Student: How does a minibinder grip a site that mixes exposed hydrophobic side chains, strand backbone and acidic groups? That is the problem posed by our target, a DUF3846 domain-containing protein.

Target: MKLYEVGCIVKDVQPKNGEKISLEEAQALVDGYVELVHLNDDNILLCDEEGLLKHKPINTLATIQARGLGWKGSYLVGSVLFLKDKEF

Starting binder: MLNLEELAKKDPKGFVKLARRLAEEYLKEMGGERGRRRSFAMMSIAKLARKHPDDLKKIAKQAERLLKKYMAEGSEDMAEKVKEEIEKALQ

Modelled complex:
């Protein structure tokens, strides 16, 4: 699974235990309450549910990646975790 | 007090059903980006609750926070509908 951070930074992330990331791990990575968005081909993304309210900066690379996977929104903000549905 | 933590504790499946029902109600407020956004947020709550039943207390707190905000920003009719659906789920 890949963590897209603001500033065009992409990191490989591994679950602490097994093949699935926990809700607690996901919240720590996105720094907030998690919003789950379904994408194409069993892909999902996780992001801060309150990212816009906190005025987090636009994540351009994550926005491009999400749109390449079928997302129809305007833009994503803050850190964004991309993974398969079965990994959450 | 919305009592979503109580519902999640006593009836986890009822909590998921309520979140999906509220997503439908916000979508019925046709003609606005706000209605779609709120519907999407409630659907996310439902999916989180299904995928992570051991975290229902945290998820219910997140849902209460969102609904309190949406009820304060929305119409009195929609706020009353939300309260009505929660009351039905608690019965």
């Amino acid at each position: 699974m890949k963590l897209y951070e603001v500033g065009c930074i992409v990191k490989d992330v591994q679950p602490k235990n097994g093949e699935k990331i926990s809700l607690e791990e996901a919240q720590a990575l996105v720094d907030g309450y998690v919003e789950l968005v379904h994408l194409n081909d069993d892909n999902i993304l996780l992001c801060d549910e309150e990212g816009l309210l906190k005025h987090k900066p636009i994540n351009t690379l994550a926005t491009i990646q999400a749109r390449g996977l079928g997302w129809k929104g305007s833009y994503l903000v803050g850190s964004v975790l991309f993974l398969k549905d079965k990994e959450f | 007090m919305l009592n979503l933590e109580e519902l999640a504790k006593k009836d986890p499946k009822g909590f998921v059903k309520l979140a999906r029902r509220l997503a439908e109600e916000y979508l019925k407020e046709m003609g606005g980006e706000r209605g779609r956004r709120r519907s999407f947020a409630m659907m996310s709550i439902a999916k989180l609750a299904r995928k992570h039943p051991d975290d229902l207390k945290k998820i219910a707190k997140q849902a209460e926070r969102l609904l309190k905000k949406y009820m304060a920003e929305g119409s009195e009719d929609m706020a009353e509908k939300v309260k009505e659906e929660i009351e039905k789920a608690l019965q």

Tutor: The starting binder uses mainly helices 3 and 4 and the loop between them. Each step is compared with the reference, the best design so far. Structures and outcomes alike come from computer prediction, with nothing measured in an assay.

Student: Would changing binder Leu48 to Val and Asp55 to Leu help or hurt the interaction?

Tutor: Hurt, badly, in the prediction. Leu48 in helix 3 nestles against target Val34, Leu36 and Phe88, while Asp55 in the loop touches target Leu23. The variant has no reliable placement. Valine may be too short, but either change could be responsible.

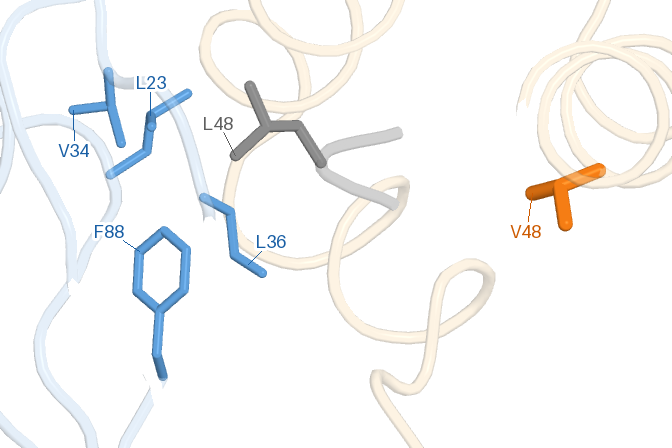
Leu48 to Val, overlaid on the earlier pose near target Leu23, Val34, Leu36 and Phe88, with the old side chain gray, the new orange and target residues blue. In every panel, a dashed line is a polar contact in that particular model; a bond that most other predictions lack is treated as absent in the text.

Student: How does Asp55 to Glu change affinity?

Tutor: It probably lowers it, by the prediction. Glutamate keeps the charge and the contact with target Leu23, but the binder shifts, suggesting that the extra length fits poorly.

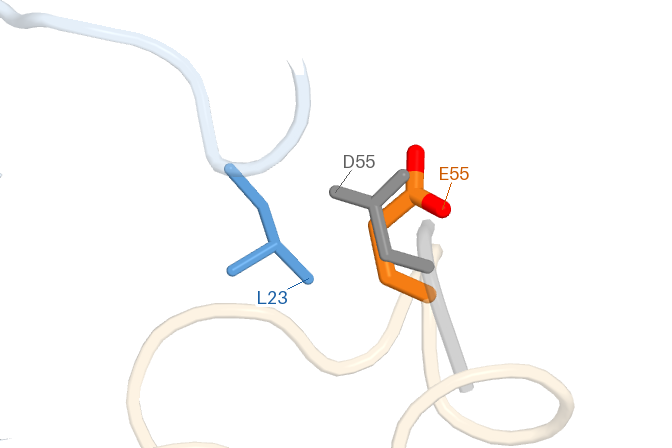
Asp55 to Glu beside target Leu23.

Student: Could you check whether Asp55 to Phe gives the target a stronger partner?

Tutor: No, a much weaker one is predicted. A ring might seem a natural neighbor for target Leu23, yet no dependable binding arrangement emerges. Bulk may again be the trouble.

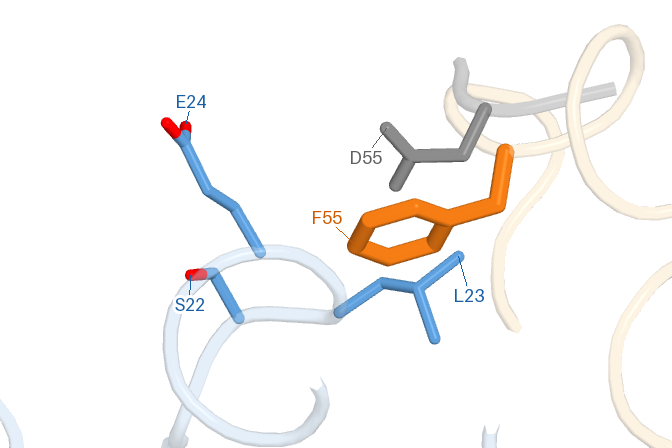
Asp55 to Phe, overlaid on the earlier pose near target Ser22, Leu23 and Glu24.

Student: True or false: the Lys51 to Trp variant binds less tightly than the reference.

Tutor: True, far less tightly, as modelled. From helix 3, Lys51 lies against target Leu36, hydrogen-bonds to the backbone of target Asp85 and Phe88, and forms a salt bridge with that aspartate. Tryptophan lacks the flexible, charged tip, which may be why the variant cannot be placed with confidence.

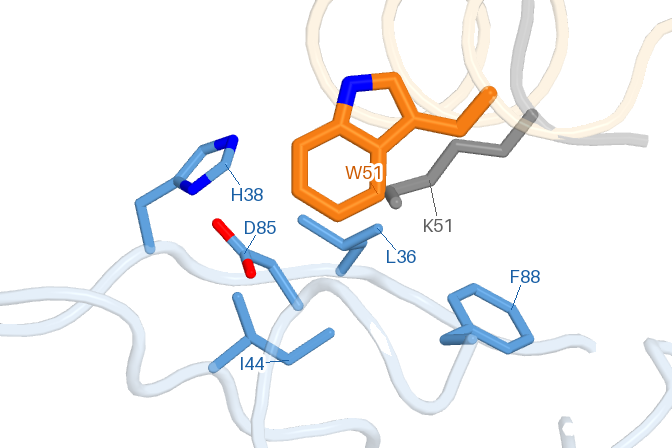
Lys51 to Trp with target Leu36, His38, Ile44, Asp85 and Phe88.

Student: Judge Asp55 to Lys: does binding drop?

Tutor: Yes, predicted binding drops sharply. The contact with target Leu23 disappears, lysine finds no lasting partner, and the binder sits differently. Taken together, the variants suggest that this loop position suits a short, acidic side chain.

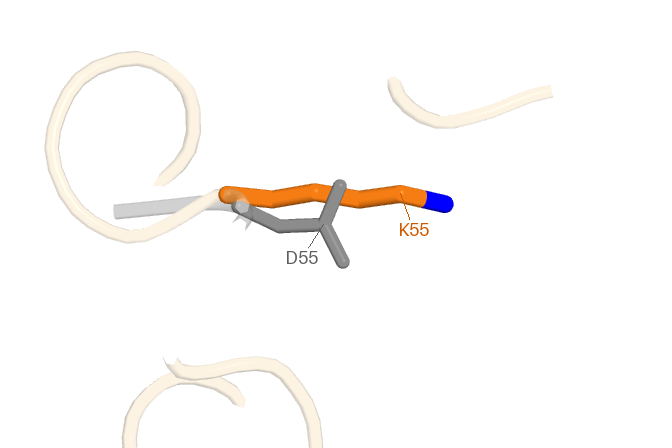
Asp55 to Lys, with the old binder overlaid on the new pose and no target residue near enough to draw.

Student: Do Lys47 to Met and Lys51 to Met weaken the interaction?

Tutor: Yes, the computed interaction weakens. In helix 3, position 47 trades its hydrogen bond and packing with target His38 for contact with target Leu36. Met51 touches target Leu36 and Phe88 but loses the salt bridge and backbone bonds, and binder Lys69 leaves target Leu53. Nonpolar contact apparently cannot replace the polar links, though the two changes cannot be separated.

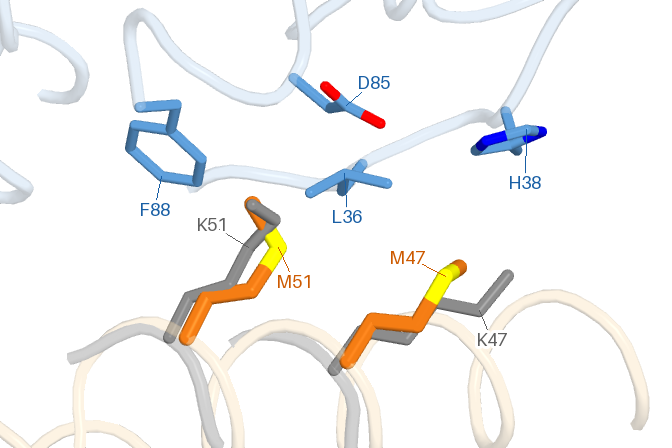
Lys51 to Met and Lys47 to Met with target Leu36, His38, Asp85 and Phe88.

Student: Would Lys47 to Arg with Gln62 to Leu help or hurt?

Tutor: Hurt, according to the prediction. Arg47 still rests on target His38, without the hydrogen bond. In helix 4, Leu62 keeps glutamine's contact with target Tyr33, but its side chain cannot bond to the backbone of target Val34. Binder Leu48 also loses touch with that valine. Either missing bond could matter.

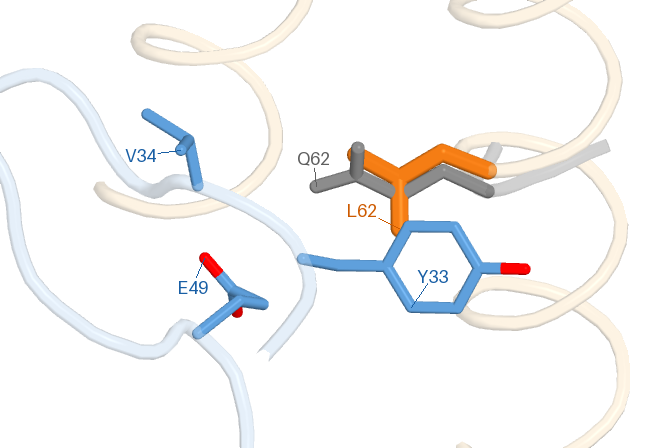
Gln62 to Leu with target Tyr33, Val34 and Glu49.

Student: How do Lys58 to Glu and Leu66 to Ile change affinity?

Tutor: They probably raise it, as computed, and this becomes the reference. Both lie in helix 4. Lys58 grazes target Glu24 and Gln27, whereas Glu58 grazes target Gln27 and Tyr33. Position 66 meets target Glu49 either way. These contacts do not explain the gain or single out either change.

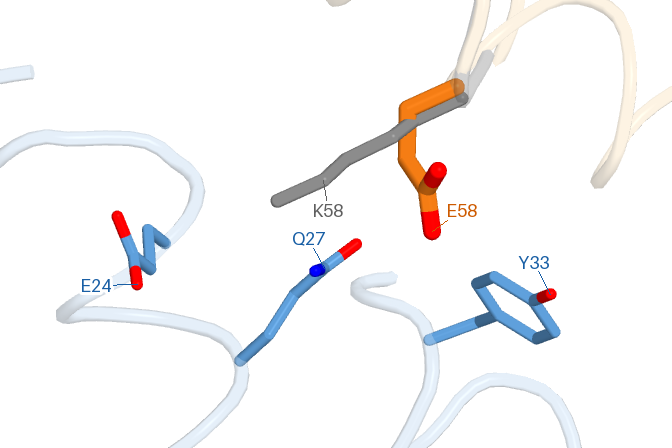
Lys58 to Glu with target Glu24, Gln27 and Tyr33.

Student: Could you check whether Lys69 to Arg makes a stronger partner?

Tutor: Yes, a stronger one is predicted, and the change is kept. This helix 4 position stays against target Leu53 and adds a salt bridge with target Glu50. Arginine's longer reach and broad charged end plausibly suit this acidic loop.

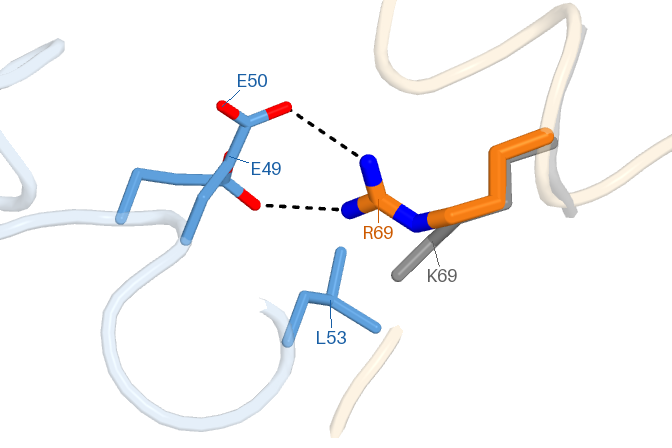
Lys69 to Arg with target Glu49, Glu50 and Leu53.

Student: True or false: His52 to Ile with Ile59 to Phe binds less tightly.

Tutor: True, and the predicted loss is large. His52 in the loop leans on target Phe88, and Ile59 in helix 4 on target Leu23. The variant has no trustworthy pose. Branching in the loop or a bulkier ring in the helix might spoil the fit.

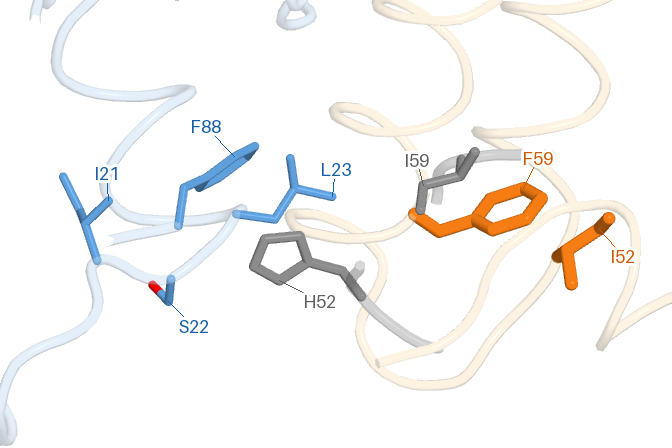
His52 to Ile and Ile59 to Phe, overlaid on the earlier pose near target Ile21, Ser22, Leu23 and Phe88.

Student: Judge Ser44 to Met with His52 to Phe: does binding drop?

Tutor: Yes, modelled binding falls steeply, leaving no convincing placement. Ser44 in helix 3 hydrogen-bonds to the backbone of target Leu36. Methionine removes the hydroxyl and may crowd the strand, while phenylalanine removes histidine's polarity beside target Phe88. Either could contribute.

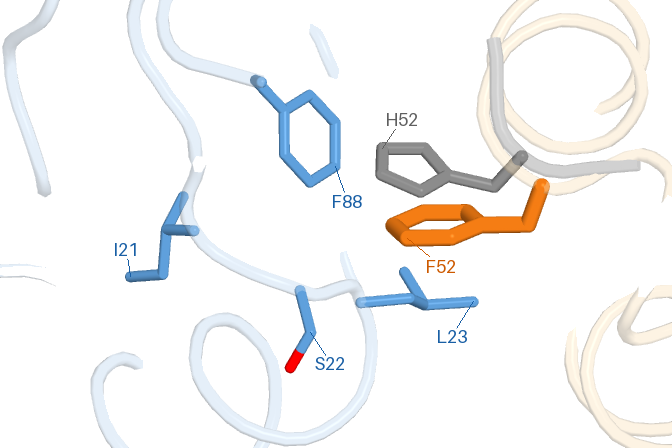
His52 to Phe, overlaid on the earlier pose near target Ile21, Ser22, Leu23 and Phe88.

Student: Does Lys47 to Arg alone weaken the interaction?

Tutor: No, the predicted interaction is essentially unaffected, so lysine stays. In this reference it simply lies against target His38, as does arginine. That casts suspicion on Gln62 to Leu in the earlier pair, although the background now differs.

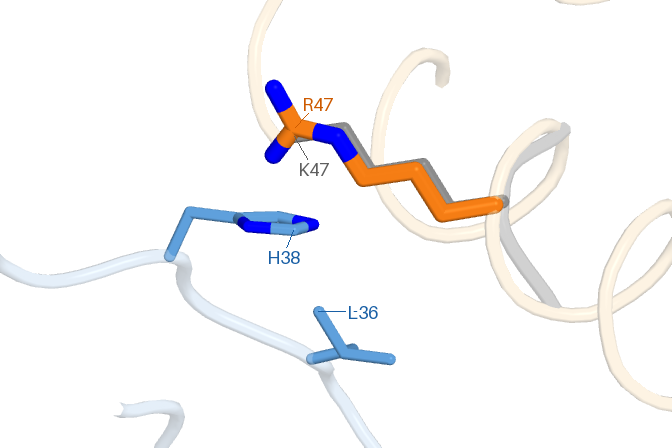
Lys47 to Arg with target Leu36 and His38.

Student: Would Lys47 to Tyr with His52 to Ile help or hurt?

Tutor: Hurt greatly, the prediction says. The original residues touch target His38 and Phe88 respectively, and the variant cannot be positioned reliably. Every variant replacing binder His52 fares badly, hinting that it matters, but each carries a second change.

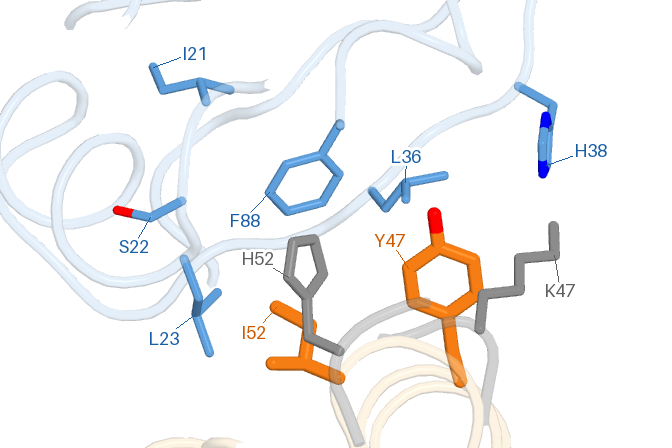
Lys47 to Tyr and His52 to Ile, overlaid on the earlier pose near target Ile21, Ser22, Leu23, Leu36, His38 and Phe88.

Student: How does Phe40 to Gln change affinity?

Tutor: It is expected to raise it, and Gln40 joins the reference. In helix 3, phenylalanine lies over target Glu35 and Val37. Glutamine instead hydrogen-bonds to target Glu35 and the backbone of target Leu36. This stretch of strand seems better served by an amide that pairs with its polar groups than by a ring that covers them.

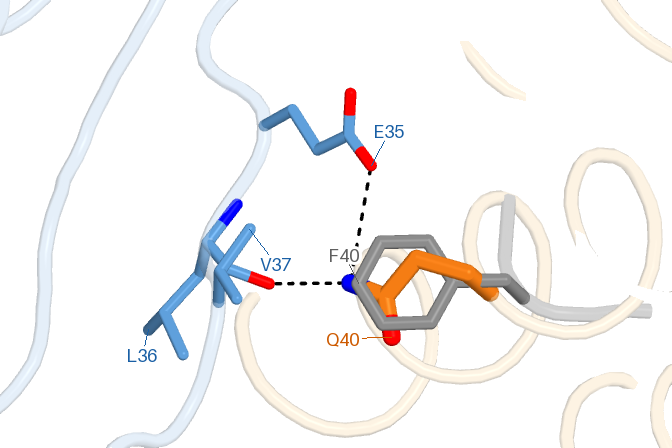
Phe40 to Gln with target Glu35, Leu36 and Val37.

Student: Could you check whether Lys17 to Arg gives a stronger partner?

Tutor: No, an equivalent one by prediction, so it is not kept. Neither side chain at this helix 2 position makes lasting contact with the target.

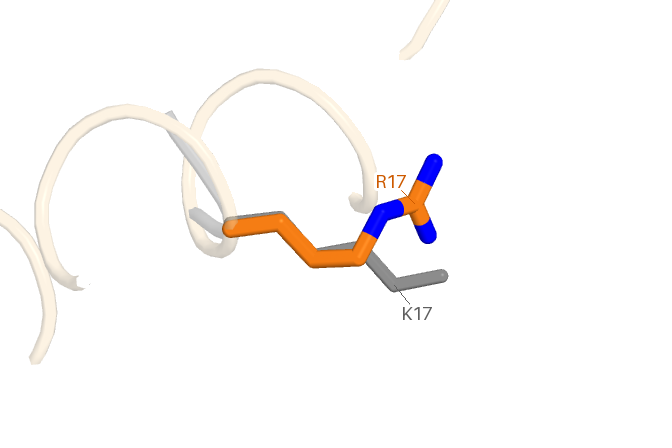
Lys17 to Arg, with no target residue near enough to draw.

Student: True or false: Arg37 to His binds less tightly.

Tutor: False; computed binding is roughly equal, and arginine stays. Its starting salt bridge from helix 3 to target Glu35 is already absent in this reference, and histidine finds no stable partner either.

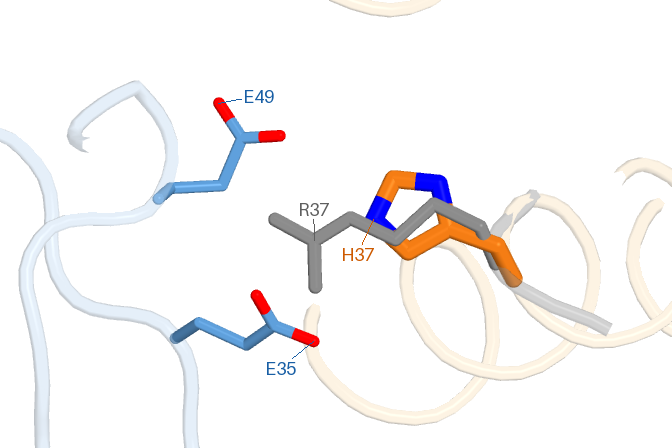
Arg37 to His with target Glu35 and Glu49.

Student: Judge Leu48 to Ile: does binding drop?

Tutor: No, predicted binding holds steady, and leucine remains. Isoleucine keeps target Val34 and Leu36 while exchanging target Phe88 for Leu23, apparently an even trade within one hydrophobic patch.

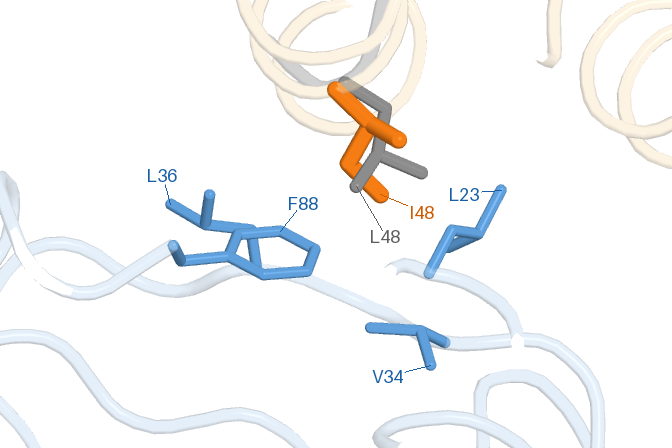
Leu48 to Ile with target Leu23, Val34, Leu36 and Phe88.

Student: Which design ranks best overall?

Tutor: The one carrying Phe40 to Gln, Lys58 to Glu, Leu66 to Ile and Lys69 to Arg. It ranks far above the start, with a confidently predicted interface.

Final binder: MLNLEELAKKDPKGFVKLARRLAEEYLKEMGGERGRRRSQAMMSIAKLARKHPDDLKEIAKQAERILKRYMAEGSEDMAEKVKEEIEKALQ

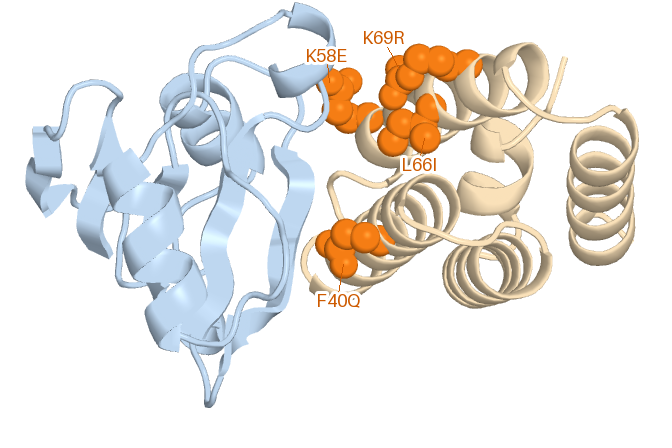
The final complex, with the target pale blue, the binder pale orange and side chains that differ from the start as orange spheres.

Student: So what does this target want from a binder?

Tutor: The predictions favor a hydrophobic center surrounded by well-placed polar groups. Binder position 48 suits leucine or isoleucine against target Val34 and Leu36, while binder Ile59 covers target Leu23. Binder Gln40, Ser44 and Gln62 supply hydrogen bonds to the strand's backbone. Positive side chains meet the acids: binder Lys51 pairs with target Asp85, binder Arg65 with target Glu50, and binder Arg69 with target Glu49 and Glu50.

In the binder's loop, they favor keeping the short Asp55 and, less certainly, His52. They argue against enlarging position 55 or trading hydrogen-bonding side chains for greasy ones, even where a hydrophobic target residue lies next door.